Client: A tyrosine sits amid the helices of this site, with isoleucines and charged residues nearby. The target is an Smr domain-containing protein from Brachyspira, possibly just one domain of it.

Target sequence: MLNKYDFHGKSAKETKLELINILETLINNNFSNSIEIVFGRGLHSINNKPILRHVVIRVVKKYKKIGHIKKYFLRKRTLGGSIIVRLYNQ

Starting nanobody: QVQLQESGGGLVQAGGSLRLSCAASGSTLLFYRVGWYRQAPGKQRELVAVIEGRETKYADSVKGRFTISRDNAKNTVYLQMDSLRPEDTAVYYCNAERVADPSLDYWGQGTQVTVSS

A model of the two together, with the target as the first chain:
Amino acid sequence: MLNKYDFHGKSAKETKLELINILETLINNNFSNSIEIVFGRGLHSINNKPILRHVVIRVVKKYKKIGHIKKYFLRKRTLGGSIIVRLYNQ
Amino acid sequence: QVQLQESGGGLVQAGGSLRLSCAASGSTLLFYRVGWYRQAPGKQRELVAVIEGRETKYADSVKGRFTISRDNAKNTVYLQMDSLRPEDTAVYYCNAERVADPSLDYWGQGTQVTVSS
């Protein structure tokens, strides 16, 4: 069972700030398991843009670059409506 | 929210070495891109070195002479300055820019480095 963080229905700004806080809290507490970040596929938005997906991936990429995330991938079971993130144990 | 304190500056003869330290409190530097900048009298502040994760970058004027490094356990970033020249004389500032939100950055108050000929 993965710890799940659901941002469906939140603004891009809320999602960015809350996700940053969640990731930093987990990393500071040496959490080393996988989490799921849910944002939805964006199919019901104006222009069908997956705005939250891009926000989430941009944040996750930054934390991967600085060495705190081992890997991440879109979850096929949610048809790209969520991402699985494996945090790096130190 | 992050407080940065530089130390290690001083007066040194040309050819000498100094190590600057940038100690952080209030938050961990684990999530920051940390840079050293310098400003000489009458000049604009310039980037000297930056560390982000395991990647480092240097100004051309200091490559091969300066080394930036990080000690996460001490929440401190260092600038080892070797083969110092009079033109390295400046106030050196530490900057921490939040990787996930670059609009959030913090500066130390600076430390003076003076290199005599």

Consultant: That is the target's Tyr63, numbering sequentially along each chain rather than by an antibody scheme. All the complexes here are computed models, so the binding outcomes are predictions too, not measurements. Each variant is made from the baseline, the best design so far, and compared with it.

Client: What happens with the binder's Gly53 to Asp, in CDR2?

Consultant: It is predicted to diminish binding sharply. Gly53 only grazes the target's Ile66, and with aspartate the model finds no reliable arrangement of the complex. A charged side chain may be unwelcome beside that hydrophobic residue, or the loop may need glycine's flexibility. Gly53 stays.

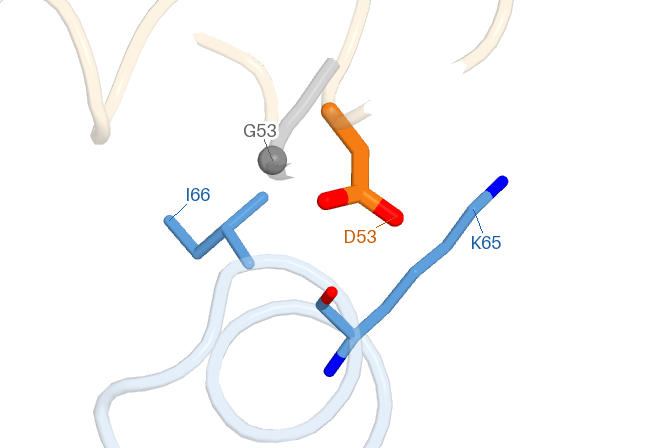
Gly53 to Asp near the target's Lys65 and Ile66, with the old side chain in gray, the new one in orange and target residues in blue. The close-ups each come from a single predicted structure, whose polar contacts are dashed; the discussion ignores those that don't recur across predictions.

Client: And Phe31 to Leu in CDR1, with Asp101 to Ser in CDR3?

Consultant: The pair is predicted to diminish binding. The binder's Phe31 lies against the target's Glu24, Ile27, Asn28, Tyr63 and His68, while Asp101 just brushes the target's Lys16. The variant's placement is uncertain. Losing the broad aromatic ring is a plausible cause, but the two mutations cannot be separated, and neither is kept.

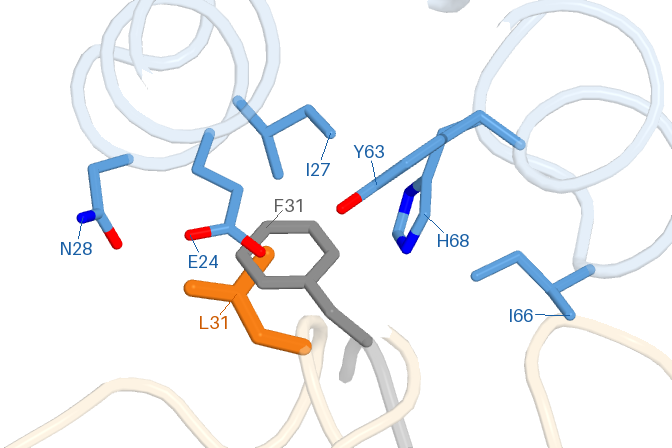
Phe31 to Leu, with the target's Glu24, Ile27, Asn28, Tyr63, Ile66 and His68.

Client: What about Arg98 to Val, in CDR3?

Consultant: This is predicted to diminish binding. The binder's arginine forms a salt bridge with the target's Glu24. Valine is short and nonpolar, so it offers the carboxylate no partner, which may contribute, though the model cannot dock this variant dependably. The baseline is unchanged.

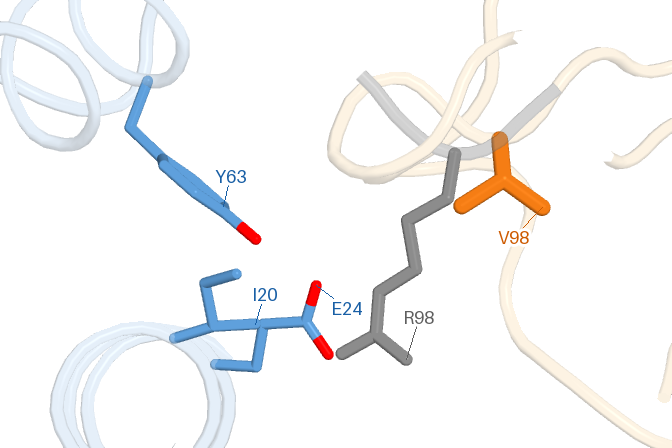
Arg98 to Val, with the target's Ile20, Glu24 and Tyr63.

Client: Suppose Leu30 to Ile in CDR1 comes with Arg98 to Gly.

Consultant: Together they are predicted to boost binding, and both enter the baseline. The binder's Ile30 still rests on the target's His68 but lacks the backbone hydrogen bond Leu30 made there. Gly98 gives up the salt bridge to the target's Glu24 and makes no lasting contact. These losses don't explain the gain, and neither mutation can be credited alone. The salt bridge does appear dispensable, so valine's trouble may have involved its branched shape.

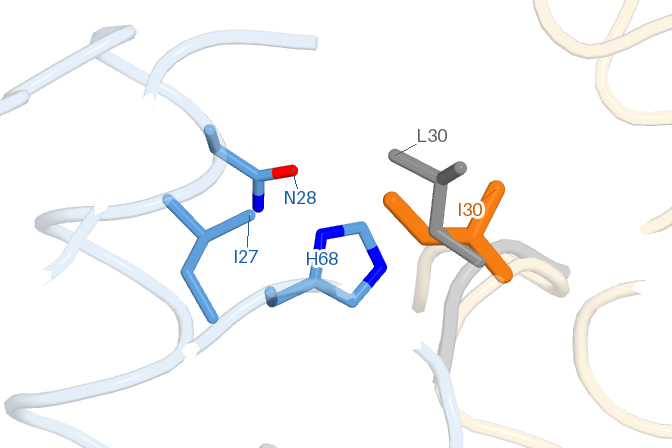
Leu30 to Ile, with the target's Ile27, Asn28 and His68.

Client: How does Glu52 to Phe fare, in CDR2?

Consultant: It is predicted to diminish binding greatly. The binder's Glu52 leans on the target's Ile66, and in the starting design it also pairs with the target's Lys65. Phenylalanine yields no trustworthy complex, perhaps because it brings bulk and removes a negative charge near that lysine. Glu52 remains.

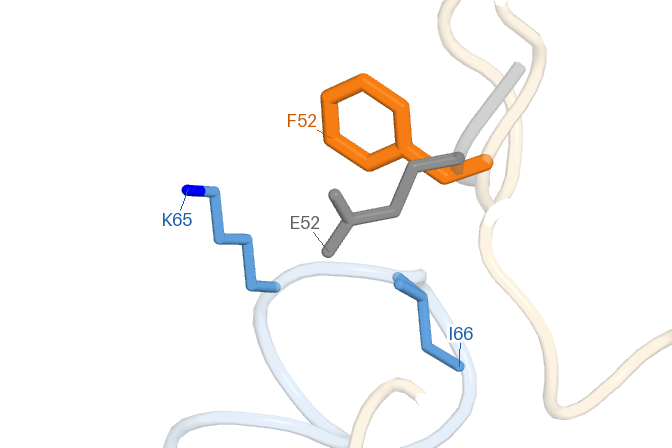
Glu52 to Phe, with the target's Lys65 and Ile66.

Client: What of Ser27 to Tyr plus Ile30 to Val, both in CDR1?

Consultant: That combination is predicted to diminish binding and is dropped. The binder's position 27 has no stable contact with either side chain. Val30 only skims the target's Ile66 and His68, whereas isoleucine sits against the histidine. A salt bridge from the binder's Glu52 to the target's Lys65 appears, but evidently does not compensate.

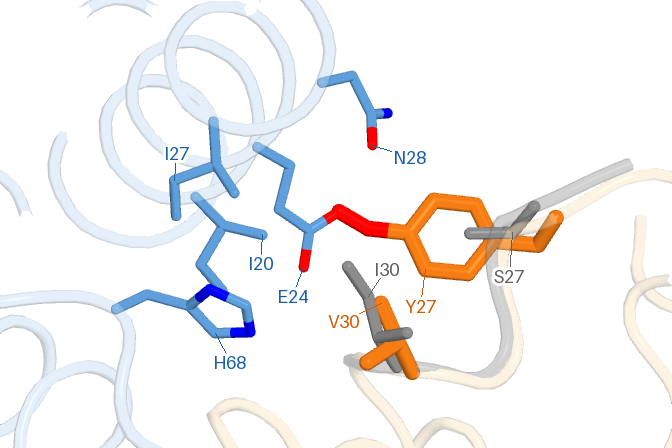
Ile30 to Val and Ser27 to Tyr, with the target's Ile20, Glu24, Ile27, Asn28 and His68.

Client: And Thr28 to Ile, in the same loop?

Consultant: It is predicted to diminish binding. The binder's Thr28 hardly reaches the target's Asn28, and isoleucine presses against it. The binder's Val99 also gains contact with the target's Lys62, but Phe31 loses its contact with that asparagine. A nonpolar group may be a poor partner for the amide and may crowd out the ring. Threonine stays.

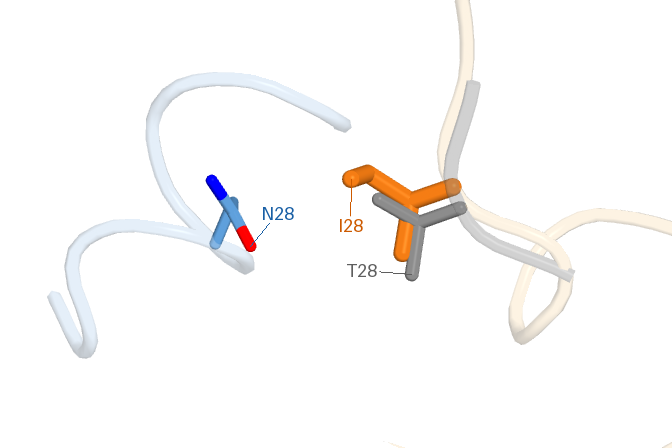
Thr28 to Ile, with the target's Asn28.

Client: What does Ile30 to Val do alone?

Consultant: By itself it is predicted to diminish binding. Again, packing against the target's His68 gives way to glancing contact with that residue and Ile66. Valine is one carbon smaller and probably falls short. This mutation could account for the earlier loss alongside Ser27 to Tyr, and the baseline keeps Ile30.

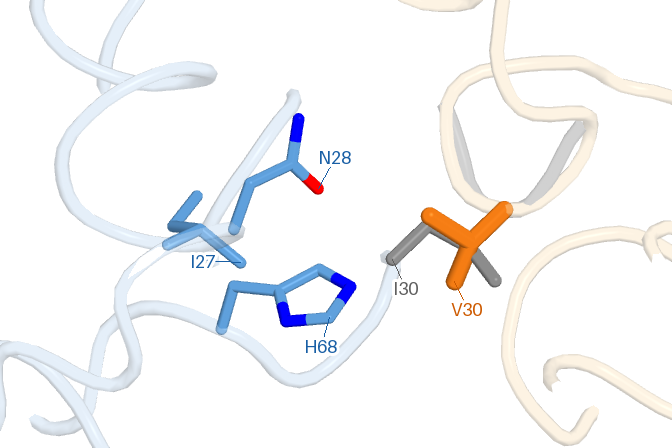
Ile30 to Val, with the target's Ile27, Asn28 and His68.

Client: How about Phe31 to Asp?

Consultant: That is predicted to diminish binding severely. The binder's ring covers the target's Glu24, Ile27, Asn28 and Tyr63, and with aspartate no convincing binding mode emerges. The likely costs are lost hydrophobic packing and a negative charge close to the target's Glu24. Phe31 is retained.

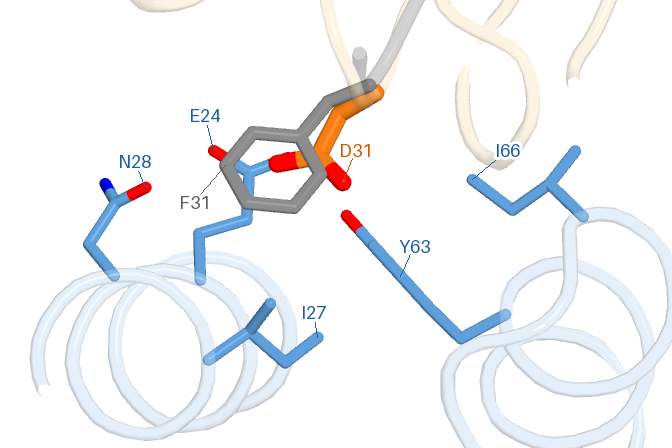
Phe31 to Asp, laid onto the earlier design's pose, with the target's Glu24, Ile27, Asn28, Tyr63 and Ile66.

Client: And Glu52 to Leu?

Consultant: Leucine is predicted to diminish binding by a wide margin, so it is not adopted. It might seem a natural replacement for a glutamate touching the target's Ile66, yet the model cannot settle on a complex. As with phenylalanine, a purely hydrophobic side chain seems ill suited so near the target's Lys65.

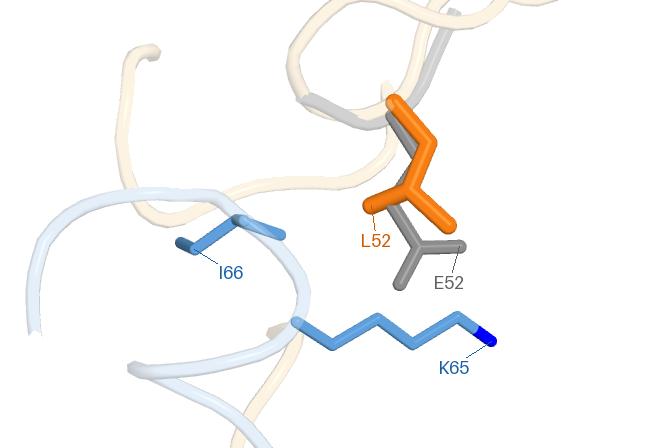
Glu52 to Leu, with the target's Lys65 and Ile66.

Client: What comes of Thr28 to Asn?

Consultant: This mutation is predicted to boost binding, and it joins the baseline. Threonine's faint contact becomes a hydrogen bond between the binder's Asn28 and the target's Asn28. Amides can both donate and accept hydrogen bonds, which plausibly explains why asparagine suits a spot where isoleucine does not.

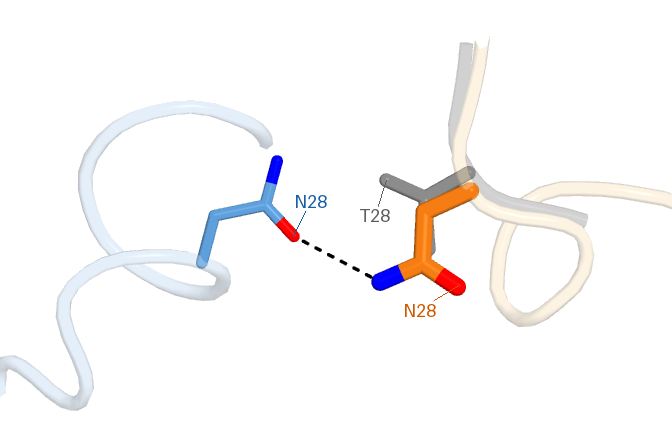
The binder's Thr28 to Asn, with the target's Asn28.

Client: What about Phe31 to Trp?

Consultant: Tryptophan is predicted to diminish binding substantially. Phenylalanine's contacts with the target's Glu24, Ile27, Asn28 and Tyr63 give way to an uncertain placement. The fused rings are probably too large for this space, so being aromatic is not enough. The baseline stands.

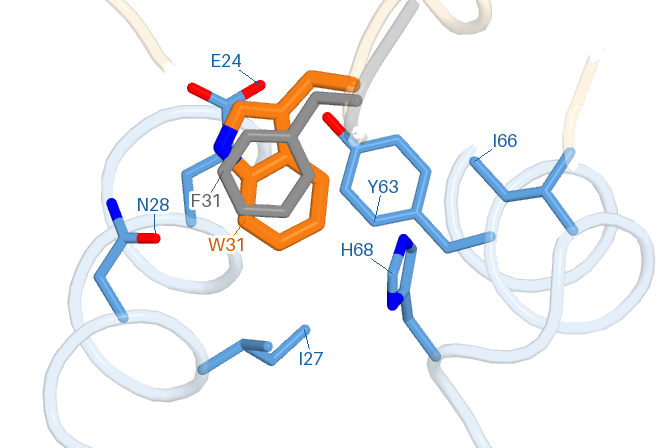
Phe31 to Trp, with the target's Glu24, Ile27, Asn28, Tyr63, Ile66 and His68.

Client: And Val99 to Ile with Asp101 to Leu, both in CDR3?

Consultant: They are predicted to leave binding about the same. The binder's Ile99 extends valine's contact with the target's Ile66 to Lys62 and Tyr63. Asp101 forms a salt bridge with the target's Lys16 in this baseline, and leucine trades it for packing against Lys16, Leu17 and Ile20. Added hydrophobic contact may roughly offset the lost charge pair. Neither mutation is carried forward.

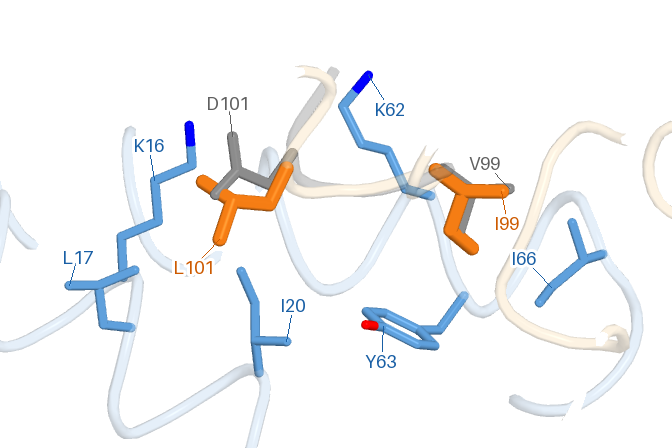
Asp101 to Leu and Val99 to Ile, with the target's Lys16, Leu17, Ile20, Lys62, Tyr63 and Ile66.

Client: What if Val99 to Ile accompanies Phe31 to Tyr?

Consultant: That pairing is predicted to diminish binding markedly and is set aside. In the baseline, the binder's Phe31 meets the target's Tyr63 and its neighbours, while Val99 meets the target's Ile66. The variant has no credible docked structure. Enlarging both side chains might crowd this region, but neither can be blamed individually.

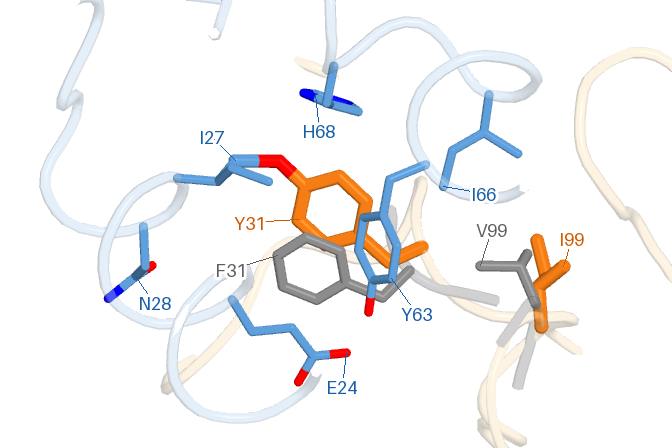
Phe31 to Tyr and Val99 to Ile, with the target's Glu24, Ile27, Asn28, Tyr63, Ile66 and His68.

Client: How does Glu52 to Gln compare?

Consultant: It is predicted to diminish binding, though less than the hydrophobic replacements. Glutamine preserves the contact with the target's Ile66, and the binder's Val99 picks up the target's Lys62. With shape nearly unchanged, the result suggests that negative charge near the target's Lys65 matters, even though this baseline shows no steady salt bridge there. Glutamate stays.

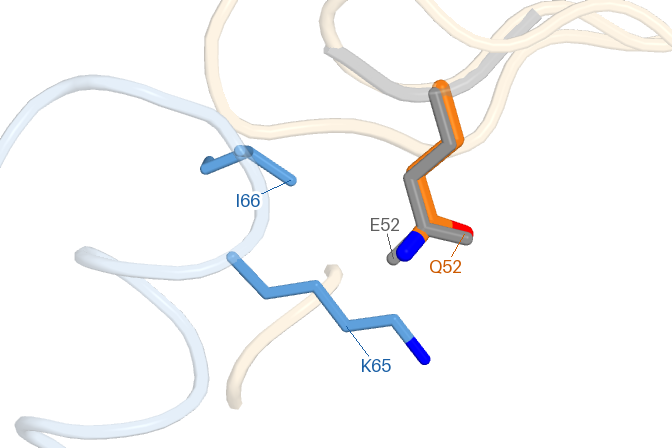
Glu52 to Gln, with the target's Lys65 and Ile66.

Client: And Gly98 to His?

Consultant: Histidine is predicted to boost binding and becomes part of the baseline. Where glycine holds nothing, the binder's His98 lies against the target's Ile20 and hydrogen-bonds to its Glu24. A compact ring with polar nitrogens can serve both neighbours, which probably helps. The salt bridge from the binder's Glu52 to the target's Lys65 also returns.

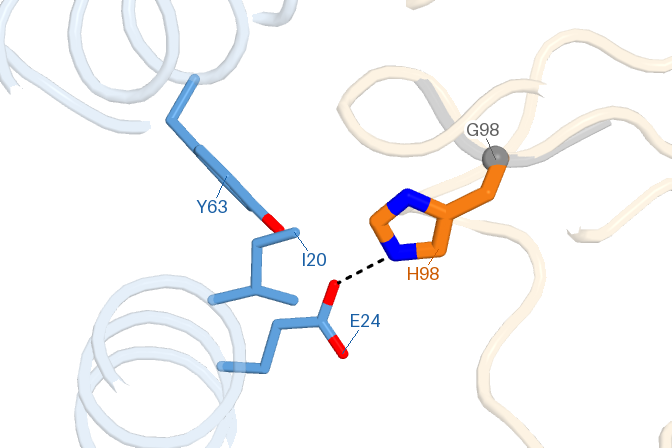
Gly98 to His, with the target's Ile20, Glu24 and Tyr63.

Client: What does Phe31 to Tyr do on its own?

Consultant: It is predicted to leave binding essentially unchanged. Tyrosine keeps the ring's packing and adds hydrogen bonds to the target's Glu24 backbone and Asn28. However, the binder's Asn28 loses its own bond to that asparagine, so the changes may cancel. Since the baseline now includes His98, this does not prove that Ile99 caused the earlier drop. Phe31 is kept.

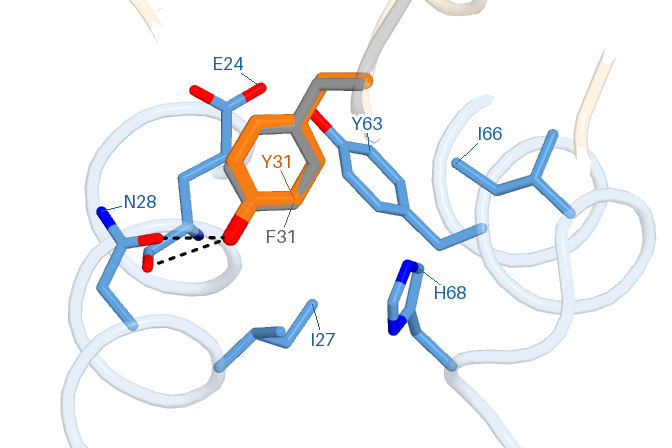
Phe31 to Tyr, with the target's Glu24, Ile27, Asn28, Tyr63, Ile66 and His68.

Client: And His98 to Tyr with Leu104 to Ala, both in CDR3?

Consultant: These are predicted to diminish binding, and neither is retained. The binder's Tyr98 hydrogen-bonds to the target's Glu24 and rests against it, but leaves Ile20. Position 104 makes no persistent contact either way. The binder's Ile30 and Phe31 gain contacts with the target's His68, while Ala100 loses the target's Lys62 and Asp101 loses its packing and salt bridge with Lys16. CDR3 may have shifted, and either mutation could be responsible.

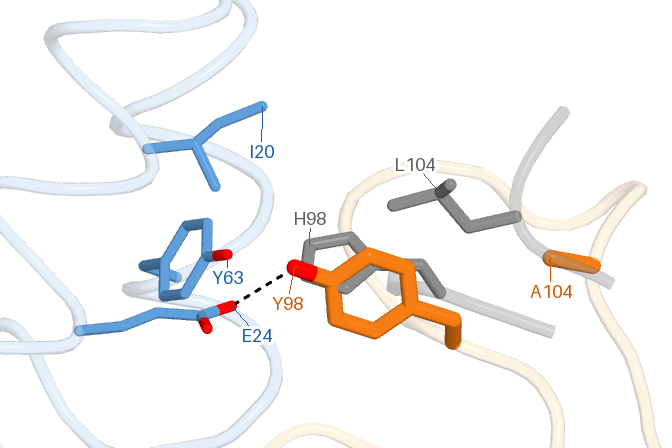
His98 to Tyr and Leu104 to Ala, with the target's Ile20, Glu24 and Tyr63.

Client: Which design is best overall?

Consultant: The one carrying Thr28 to Asn, Leu30 to Ile and Arg98 to His, the last by way of glycine. It is predicted to bind far better than the start, and its interface is modelled with confidence.

Final sequence: QVQLQESGGGLVQAGGSLRLSCAASGSNLIFYRVGWYRQAPGKQRELVAVIEGRETKYADSVKGRFTISRDNAKNTVYLQMDSLRPEDTAVYYCNAEHVADPSLDYWGQGTQVTVSS

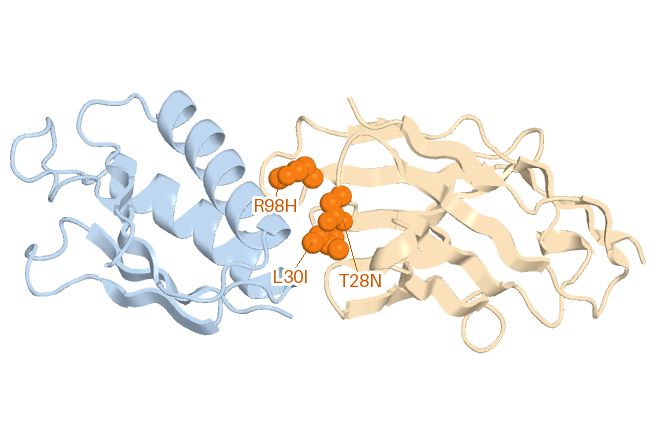
The whole final complex, with the target in pale blue, the binder in pale orange and side chains that differ from the start as orange spheres.

Client: So what does this target want from a binder?

Consultant: The predictions favor a phenylalanine-sized ring at binder position 31, against the target's Glu24, Ile27, Asn28 and Tyr63. Tyrosine is tolerated in the final design, while tryptophan and aspartate fare very poorly. They favor asparagine at 28 to bond with the target's Asn28, and glutamate at 52 beside the target's Lys65 and Ile66.

In CDR3, the preferred residue at 98 is histidine, which spans the target's Ile20 and Glu24. The binder's Val99 and Ala100 supply small hydrophobic groups against the target's Ile20, Lys62, Tyr63 and Ile66. Asp101 pairs with the target's Lys16, although a variant with Leu101 and Ile99 does about as well.

The predictions argue against isoleucine at binder position 28, valine at 30 or 98, uncharged replacements at 52, and aspartate in place of Gly53.